Design review of a nanobody against a DUF1330 domain-containing protein

The target is a DUF1330 domain-containing protein from Actinomycetota.

Target sequence: MPEPQKPLHLCCLLWAHDDTADALTRYEDTVLDLLAEHGGAVVSRVIGAGHDGTPHEVQILSMADRDALDAYLADPRRVALADERDRTIARTDVFEVDIRTGGTSSL

Starting nanobody: QVQLVESGGGLVQAGGSLRLSCAASGFTSSQTHFAWFRRAPGKEREFVAAIMVTNGETFYTDSVKGRFTISRDHAKNTVSLQMNSLRPEDTAVYYCATTARLTRGVYWGQGTRVTVSA

Predicted complex (target, then binder):
Amino acid sequence: MPEPQKPLHLCCLLWAHDDTADALTRYEDTVLDLLAEHGGAVVSRVIGAGHDGTPHEVQILSMADRDALDAYLADPRRVALADERDRTIARTDVFEVDIRTGGTSSL
Amino acid sequence: QVQLVESGGGLVQAGGSLRLSCAASGFTSSQTHFAWFRRAPGKEREFVAAIMVTNGETFYTDSVKGRFTISRDHAKNTVSLQMNSLRPEDTAVYYCATTARLTRGVYWGQGTRVTVSA
Repeated sequence: MPEPQKPLHLCCLLWAHDDTADALTRYEDTVLDLLAEHGGAVVSRVIGAGHDGTPHEVQILSMADRDALDAYLADPRRVALADERDRTIARTDVFEVDIRTGGTSSL
Repeated sequence: QVQLVESGGGLVQAGGSLRLSCAASGFTSSQTHFAWFRRAPGKEREFVAAIMVTNGETFYTDSVKGRFTISRDHAKNTVSLQMNSLRPEDTAVYYCATTARLTRGVYWGQGTRVTVSA
């Protein structure tokens, strides 16, 4: 009997190189469009200025499972952009999260 | 620390065969797949083949289907590319690549040269 599958939720932190923040965002626009083909989605995406060591982007992603995540990361269209990724993204940290809903309205 | 080392390149006549190998070491996070890319002079790297680490599924660019075979040695964390029926347009530096799940970074080897003469 299969159990209901829970999606995999990821927090992705991205730092640009010097003066590549706009290019990082354009690269991410391109590769994040591939998520839907792999059973994934962008739950939330925020873009900051990168001041004081903060990331330039924070993304909350949903994937059907780890096989779907691996297929997205291996997508030849994504991997083919590796030189652009290296030019624009200095650091990426990714970790699994649980999404909580219902907070205070004062946000 | 993280290393990909390719081997097996060389000079071969059209119609011949070569087998490339790539060994991976020093990874601190899970690898998602292995891939081969190639770069002909004056061109950008292009995808050749990939194999998924967890389920063994393989993918090929159209121009190499039926001629190239990617395979993986699970015990040694190595990947191979068997290249048969080689053509002059297969001439390129061949690079092994992998993606780390946690950093999303693509790691490359230094490449191995394949030259196919007419």

Nothing here is measured experimentally; all structures and binding effects are computational predictions.

The first candidate makes R104Y and V106A in CDR3 of the starting nanobody, which serves as the reference until a candidate betters it. R104 lies against target L73 and V94 and hydrogen-bonds through its backbone to target R78, while V106 touches target V79 and A82. Modeling suggests that the pair greatly loosens binding. No reliable pose emerges, so contacts cannot explain the loss, and both mutations are dropped.

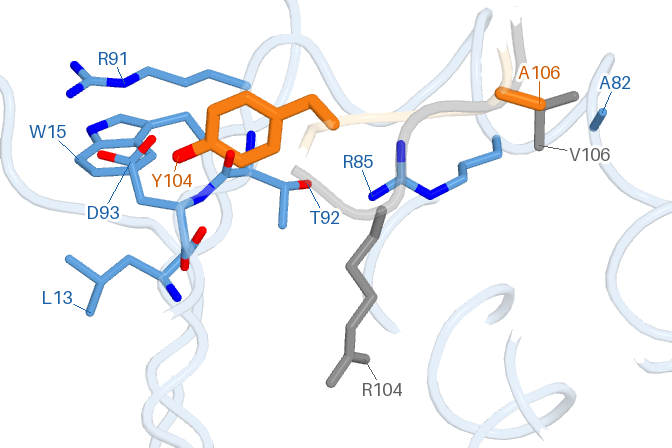
R104Y and V106A laid onto the reference pose near target A82, R85 and T92, with old side chains gray, new ones orange and target residues blue. The close-ups each come from a single predicted structure, whose polar contacts are dashed; the description keeps to bonds found in a majority of the models.

The next candidate pairs T99Q with R104F, both in CDR3. T99 only grazes target L73, R78 and V79, and R104 rests on target L73 and V94. For this pair, predicted binding is steady, and the reference stays. Q99 hydrogen-bonds to target R78, and F104 spreads over target C12, L69, L73, T92 and V94. Losses elsewhere may offset these gains, including the bond from binder T103's backbone to target R85.

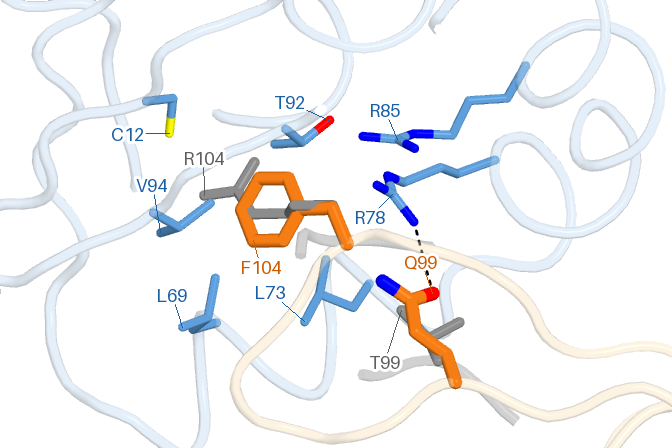
R104F and T99Q with target C12, L69, L73, R78 and V94.

H33W in CDR1 comes with L102D in CDR3. H33 touches target A74, and L102 just reaches target V94. With these mutations, the binder is expected to bind less readily. Its placement is too uncertain to suggest why, and neither is kept.

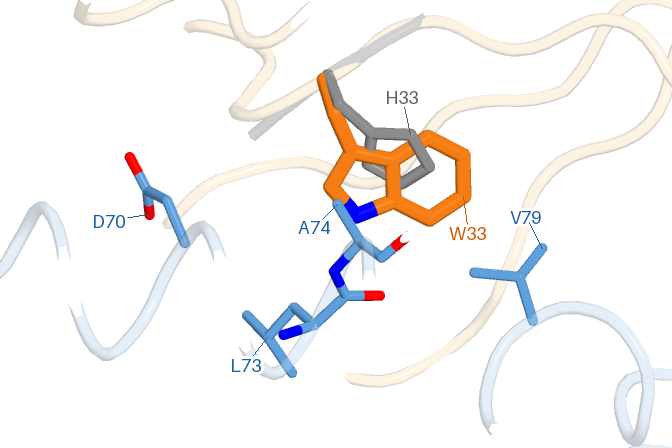
H33W laid onto the reference pose beside target D70, L73, A74 and V79.

Another candidate combines L102D with R104F, replacing the leucine at the edge of target V94 and the arginine on target L73 and V94. The modeled complex suggests much tighter binding, and this becomes the reference. D102 forms a backbone-to-backbone hydrogen bond with target V94. F104 sits against target C12, L69, L73 and V94 and retains the backbone bond to target R78. A phenyl ring probably suits this nonpolar patch better than a charged arginine does. Still, each mutation has already appeared with another partner without a gain, so the credit belongs to the pair.

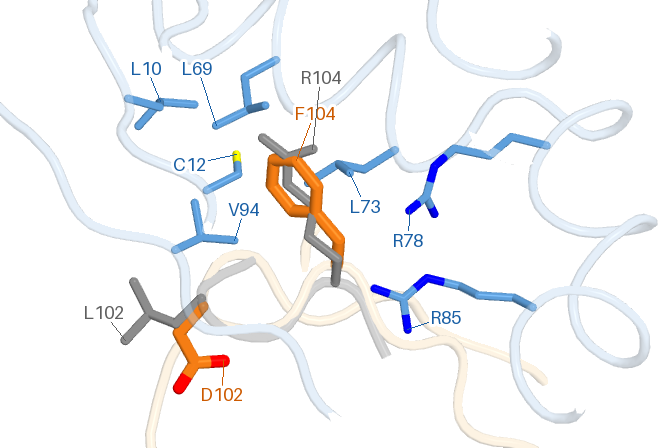
R104F and L102D with target C12, L69, L73, R78 and V94.

R101P is tried with the reversal D102L. In CDR3, R101 forms a salt bridge with target D70 and touches target L73 and the like-charged R66; D102 bonds to the backbone of target V94. Predicted binding is lower, and the reference holds. Proline gives up the salt bridge and hardly meets the target, a likely cause. L102 keeps the backbone bond, which therefore does not require aspartate.

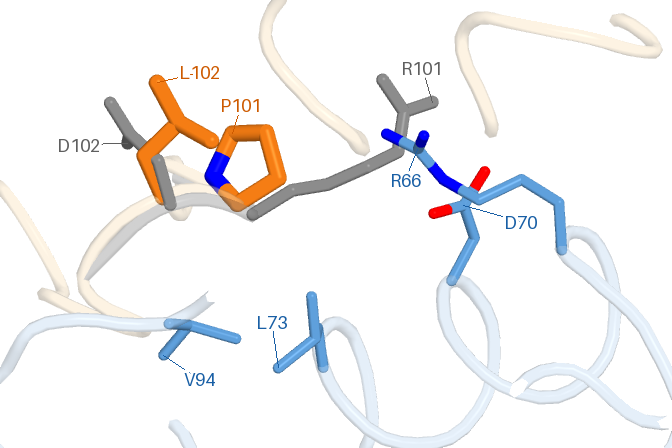
R101P and D102L with target R66, D70, L73 and V94.

T32K and R101N both alter residues facing target D70 and L73: T32 contacts them from CDR1, and R101 supplies the salt bridge. The binder is now predicted to bind far less readily, and the pair is set aside. K32 touches only target D70, and N101 only target L73. The lysine forms no replacement salt bridge, suggesting that a positive charge near this aspartate must also be well positioned.

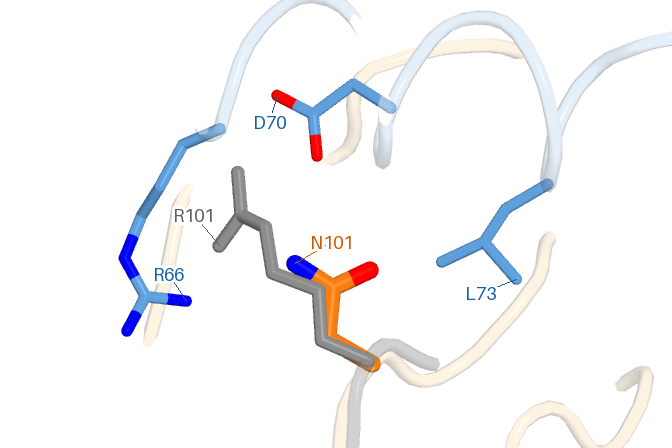
R101N with target R66, D70 and L73.

The next candidate carries H33W, T103S and F104Y. H33 rests on target A74, the backbone of T103 bonds to target R85, and F104 covers the nonpolar patch. The model suggests looser binding, so the reference is unchanged. In a shifted pose, W33 adds target V79, S103 has no lasting contact, and Y104 reaches target T92 but leaves C12 and L69. The tyrosine hydroxyl may be unwelcome in the patch, though its effect is not isolated.

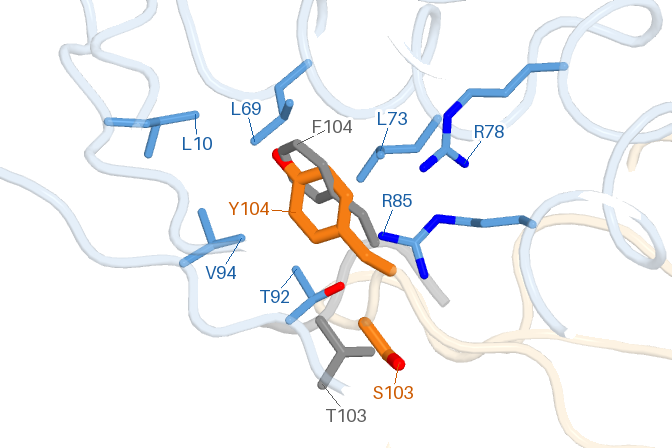
F104Y and T103S with target L69, L73, R85, T92 and V94.

H33I, R101E and F104V replace the histidine on target A74, the arginine paired with target D70 and the ring on the patch. For this set, computed binding is far lower, and none is retained. The pose moves, and I33 touches target A74, P76 and V79. E101 puts a negative charge beside target D70, while V104 leaves the patch for target R85 and T92. Repulsion and lost hydrophobic contact plausibly both contribute.

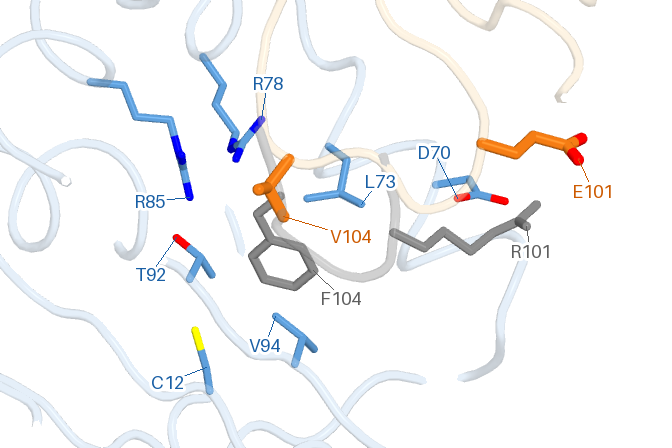
F104V and R101E with target C12, D70, L73, R85 and T92.

H33W, M52K and T99Q span all three CDRs. H33 touches target A74, M52 touches target D70 and A74, and T99 in this reference lies against target L73 and hydrogen-bonds to its backbone. The binder is now predicted to bind more readily, and the candidate becomes the reference. W33 bonds to the backbone of target L73 and covers target A74, V79 and A82. Q99 bonds to target R78, and K52 keeps the contact with target A74. The pose also shifts, bringing binder framework R45 against target D83 and into a salt bridge with target D86. Tryptophan's broad ring and NH donor seem suited to this helical surface of small side chains, but H33W also appears in two losing candidates, so context probably matters.

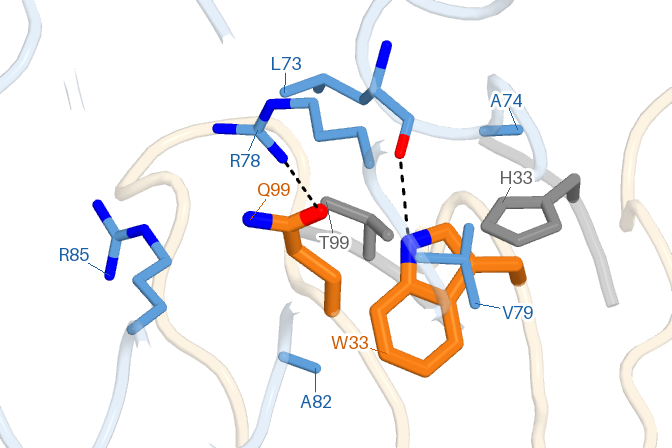
H33W and T99Q with target L73, A74, R78, V79 and A82.

T54A, Q99E and G105E come next. T54 in CDR2 touches target D70, Q99 bonds to target R78, and G105 in CDR3 has no consistent partner. The modeled complex suggests essentially unchanged binding, and the reference stays. E99 forms a salt bridge with target R78, while A54 and E105 make no stable contact. The charge pair may add little over the hydrogen bond, or lost contacts may cancel its benefit.

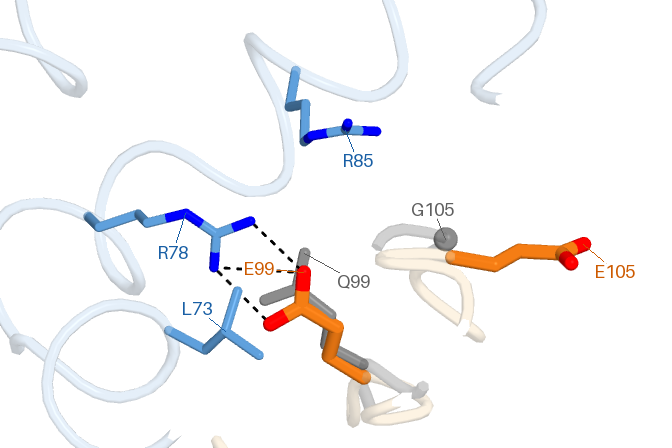
Q99E and G105E with target L73, R78 and R85.

Another candidate brings S30G, T103S and V106I. S30 in CDR1 has no regular contact, T103 brushes target T92 and V94, and V106 touches target A82. Predicted binding is steady, and none is carried forward. I106 extends to target R85, while G30 and S103 engage no more than their predecessors. These look like mild changes at the margin of the interface.

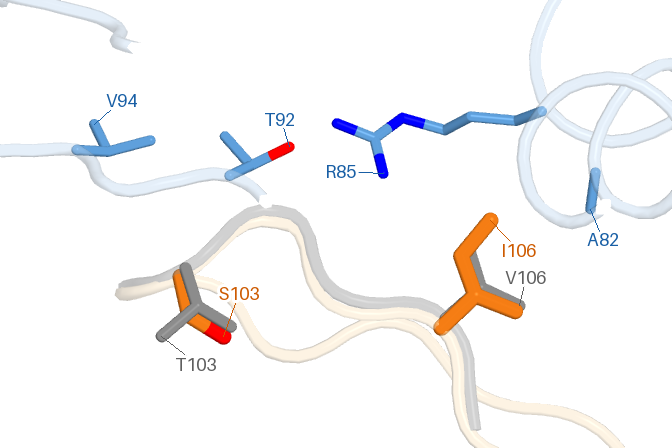
V106I and T103S with target A82, R85, T92 and V94.

T54G and F104V change the threonine on target D70 and the phenylalanine on target C12, L69, L73 and V94. With both, the binder is expected to bind far less readily, and they are discarded. G54 loses its contact, and V104 only skims target R85, T92 and V94. Since the candidate with T54A loses the same D70 contact without a net cost, the likelier cause is that valine is too short to fill the patch.

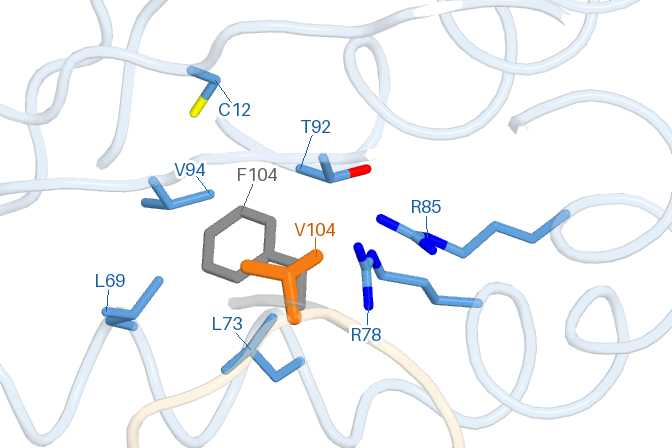
F104V with target C12, L69, L73, R85, T92 and V94.

T32V is paired with G105E. T32 now touches only target L73, and G105 has no settled contact. The model suggests that the pair tightens binding, making it the reference. V32 contacts target D70, L73 and A74, whereas E105 just grazes target T92. Exchanging threonine's hydroxyl for a methyl probably improves the fit against the helix, although neither mutation is tested alone. The gain comes despite binder F104 losing a backbone bond to target R85.

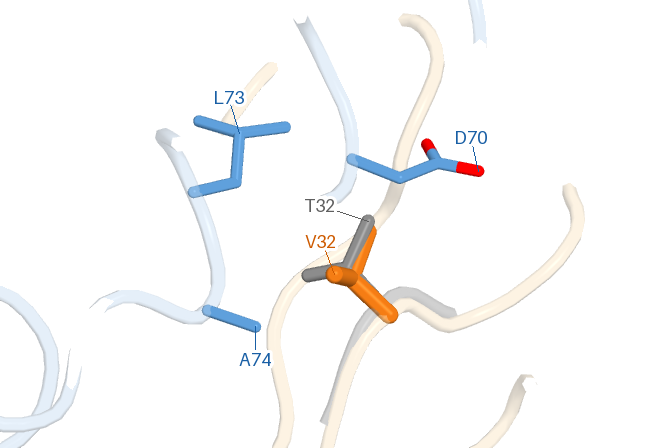
T32V with target D70, L73 and A74.

W33V, Q99L and R101F each replace a residue with a polar link. W33 bonds to the backbone of target L73, Q99 bonds to target R78, and R101 pairs with target D70. For this combination, predicted binding is far lower, and the reference holds. V33 touches only target V79, L99 meets target L73, and F101 lies across target R66, L69, D70 and L73. The new nonpolar contacts apparently cannot make up for those links and the tryptophan's surface.

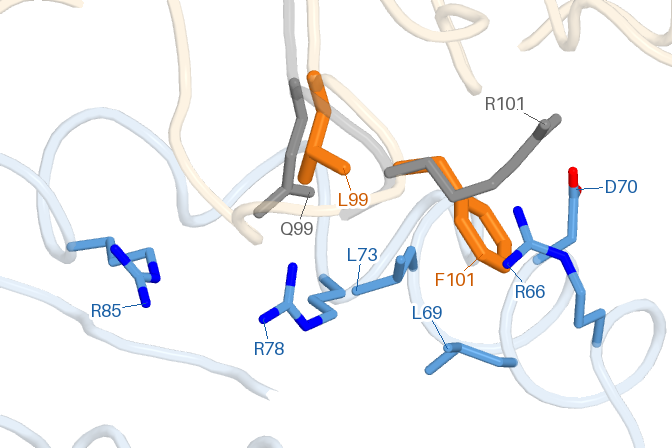
R101F and Q99L with target R66, L69, D70, L73 and R78.

W33F and F104M change the ring over target A74, V79 and A82 and the ring on the nonpolar patch. The binder is now predicted to bind much less readily, so neither is kept. F33 lacks the bond to target L73 and the contact with target A82. M104 retains target C12, L73 and V94 and gains a backbone bond to target R85, but misses L69. Hydrophobic character alone seems insufficient at one or both positions.

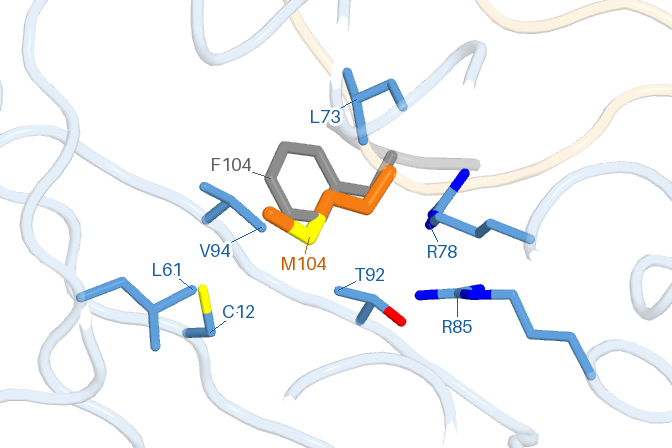
F104M with target C12, L73, R85 and V94.

Q99V and F104L replace the glutamine bonded to target R78 and the phenylalanine on target C12, L69, L73 and V94. The modeled complex suggests much looser binding, and the reference stays. V99 touches target A74 instead, and L104 scarcely reaches target L73. The pose shifts, and a salt bridge from binder E44 to target R87 is lost, so the original residues may help hold the whole nanobody in position.

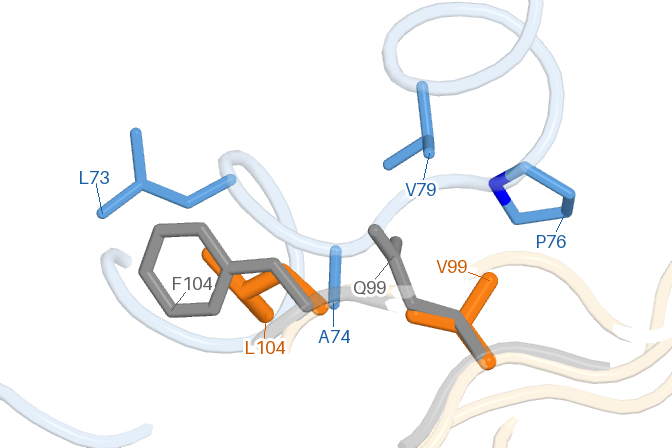
F104L and Q99V with target L73, A74, P76 and V79, the reference binder laid onto the new pose.

A50R in CDR2 accompanies R101D. A50 lightly touches target V79, and R101 pairs with target D70. Computed binding is lower, and both are dropped. R50 lies against target V79 and hydrogen-bonds to the backbone of target A74, while D101 only brushes target R66. Losing the salt bridge probably outweighs what the new arginine adds.

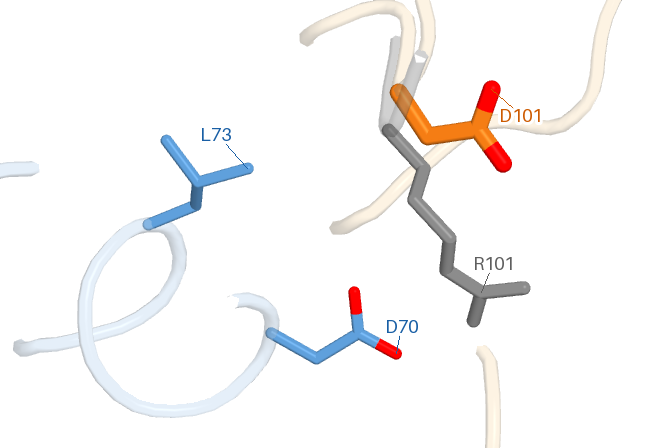
R101D with target D70 and L73.

W33L, K52T and F59Y are tried together. W33 bonds to target L73 and covers target A74, V79 and A82; in CDR2, K52 touches target A74 and F59 touches target P76 and V79. The binder is expected to bind less readily, leaving the reference in place. L33 keeps only target A74 and V79, T52 hardly reaches target A74, and Y59 keeps only target P76. Thinner contact at all three sites may share the blame.

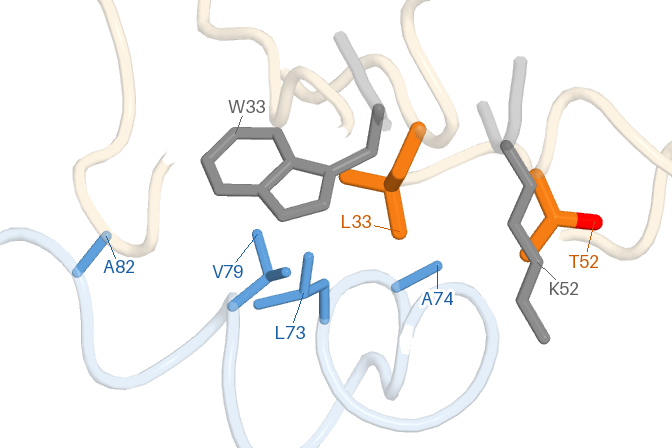
W33L and K52T with target L73, A74, V79 and A82.

W33Y comes with V106I. W33 holds its bond to target L73 and its spread over target A74, V79 and A82, while V106 grazes target A82 and R85. The model suggests about the same binding, and the reference stays. Y33 keeps target A74 and V79 but loses the bond and A82, while I106 settles against target A82 and R85. The larger isoleucine may compensate for the smaller ring.

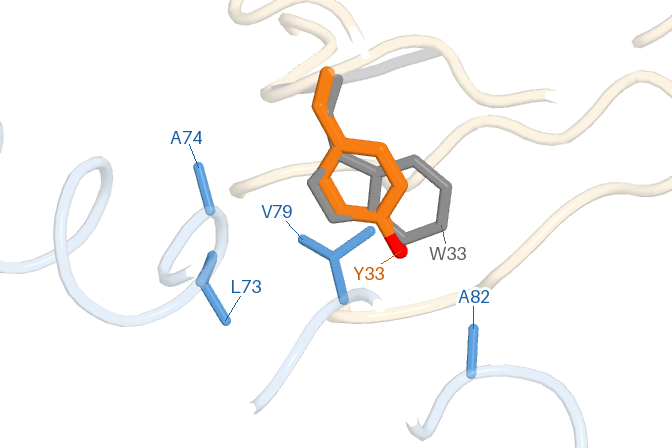
W33Y with target L73, A74, V79 and A82.

The best design overall carries T32V, H33W, M52K, T99Q, L102D, R104F and G105E. It is predicted to bind far better than the starting nanobody, and its interface is modeled with confidence.

Final sequence: QVQLVESGGGLVQAGGSLRLSCAASGFTSSQVWFAWFRRAPGKEREFVAAIKVTNGETFYTDSVKGRFTISRDHAKNTVSLQMNSLRPEDTAVYYCATQARDTFEVYWGQGTRVTVSA

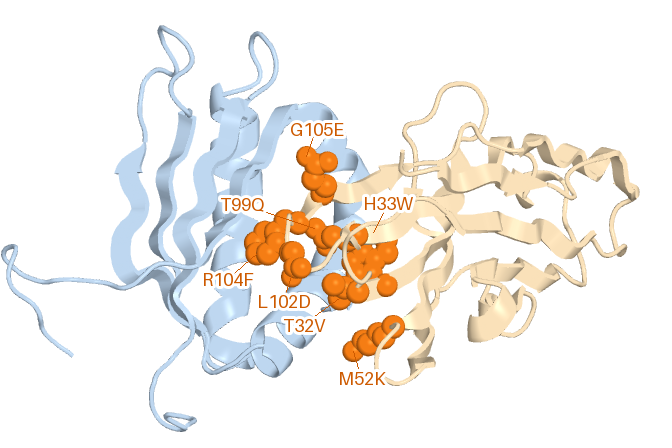
The whole final complex, with the target pale blue, the binder pale orange and side chains that differ from the start as orange spheres.

Against this target, the predictions favor a phenylalanine at binder position 104 on the patch of target C12, L69, L73 and V94, introduced together with aspartate at 102. They also favor an arginine at binder position 101 to pair with target D70, and a polar partner for target R78 at 99, either glutamine or glutamate. In CDR1 they favor a small nonpolar valine at 32 and a tryptophan at 33 that covers target A74, V79 and A82 and bonds to the L73 backbone; tyrosine does about as well when accompanied by V106I.

Around this modeled core, binder K52 touches target A74, and the aromatic binder residues F37, F47, F59 and W108 line the target's helical surface from P76 to D86. Framework E44 pairs with target R87, and R45 with target D83 and D86. Binder positions 30, 103 and 106 appear to tolerate mild changes.

The predictions disfavor candidates with tyrosine or an aliphatic residue at binder position 104, a neutral or acidic residue at 101, a nonpolar residue at 99, or phenylalanine or an aliphatic residue at 33. Because every candidate carries several mutations, these preferences are inferred from combinations, and the safest reading is to keep binder W33, Q99, R101 and F104 together.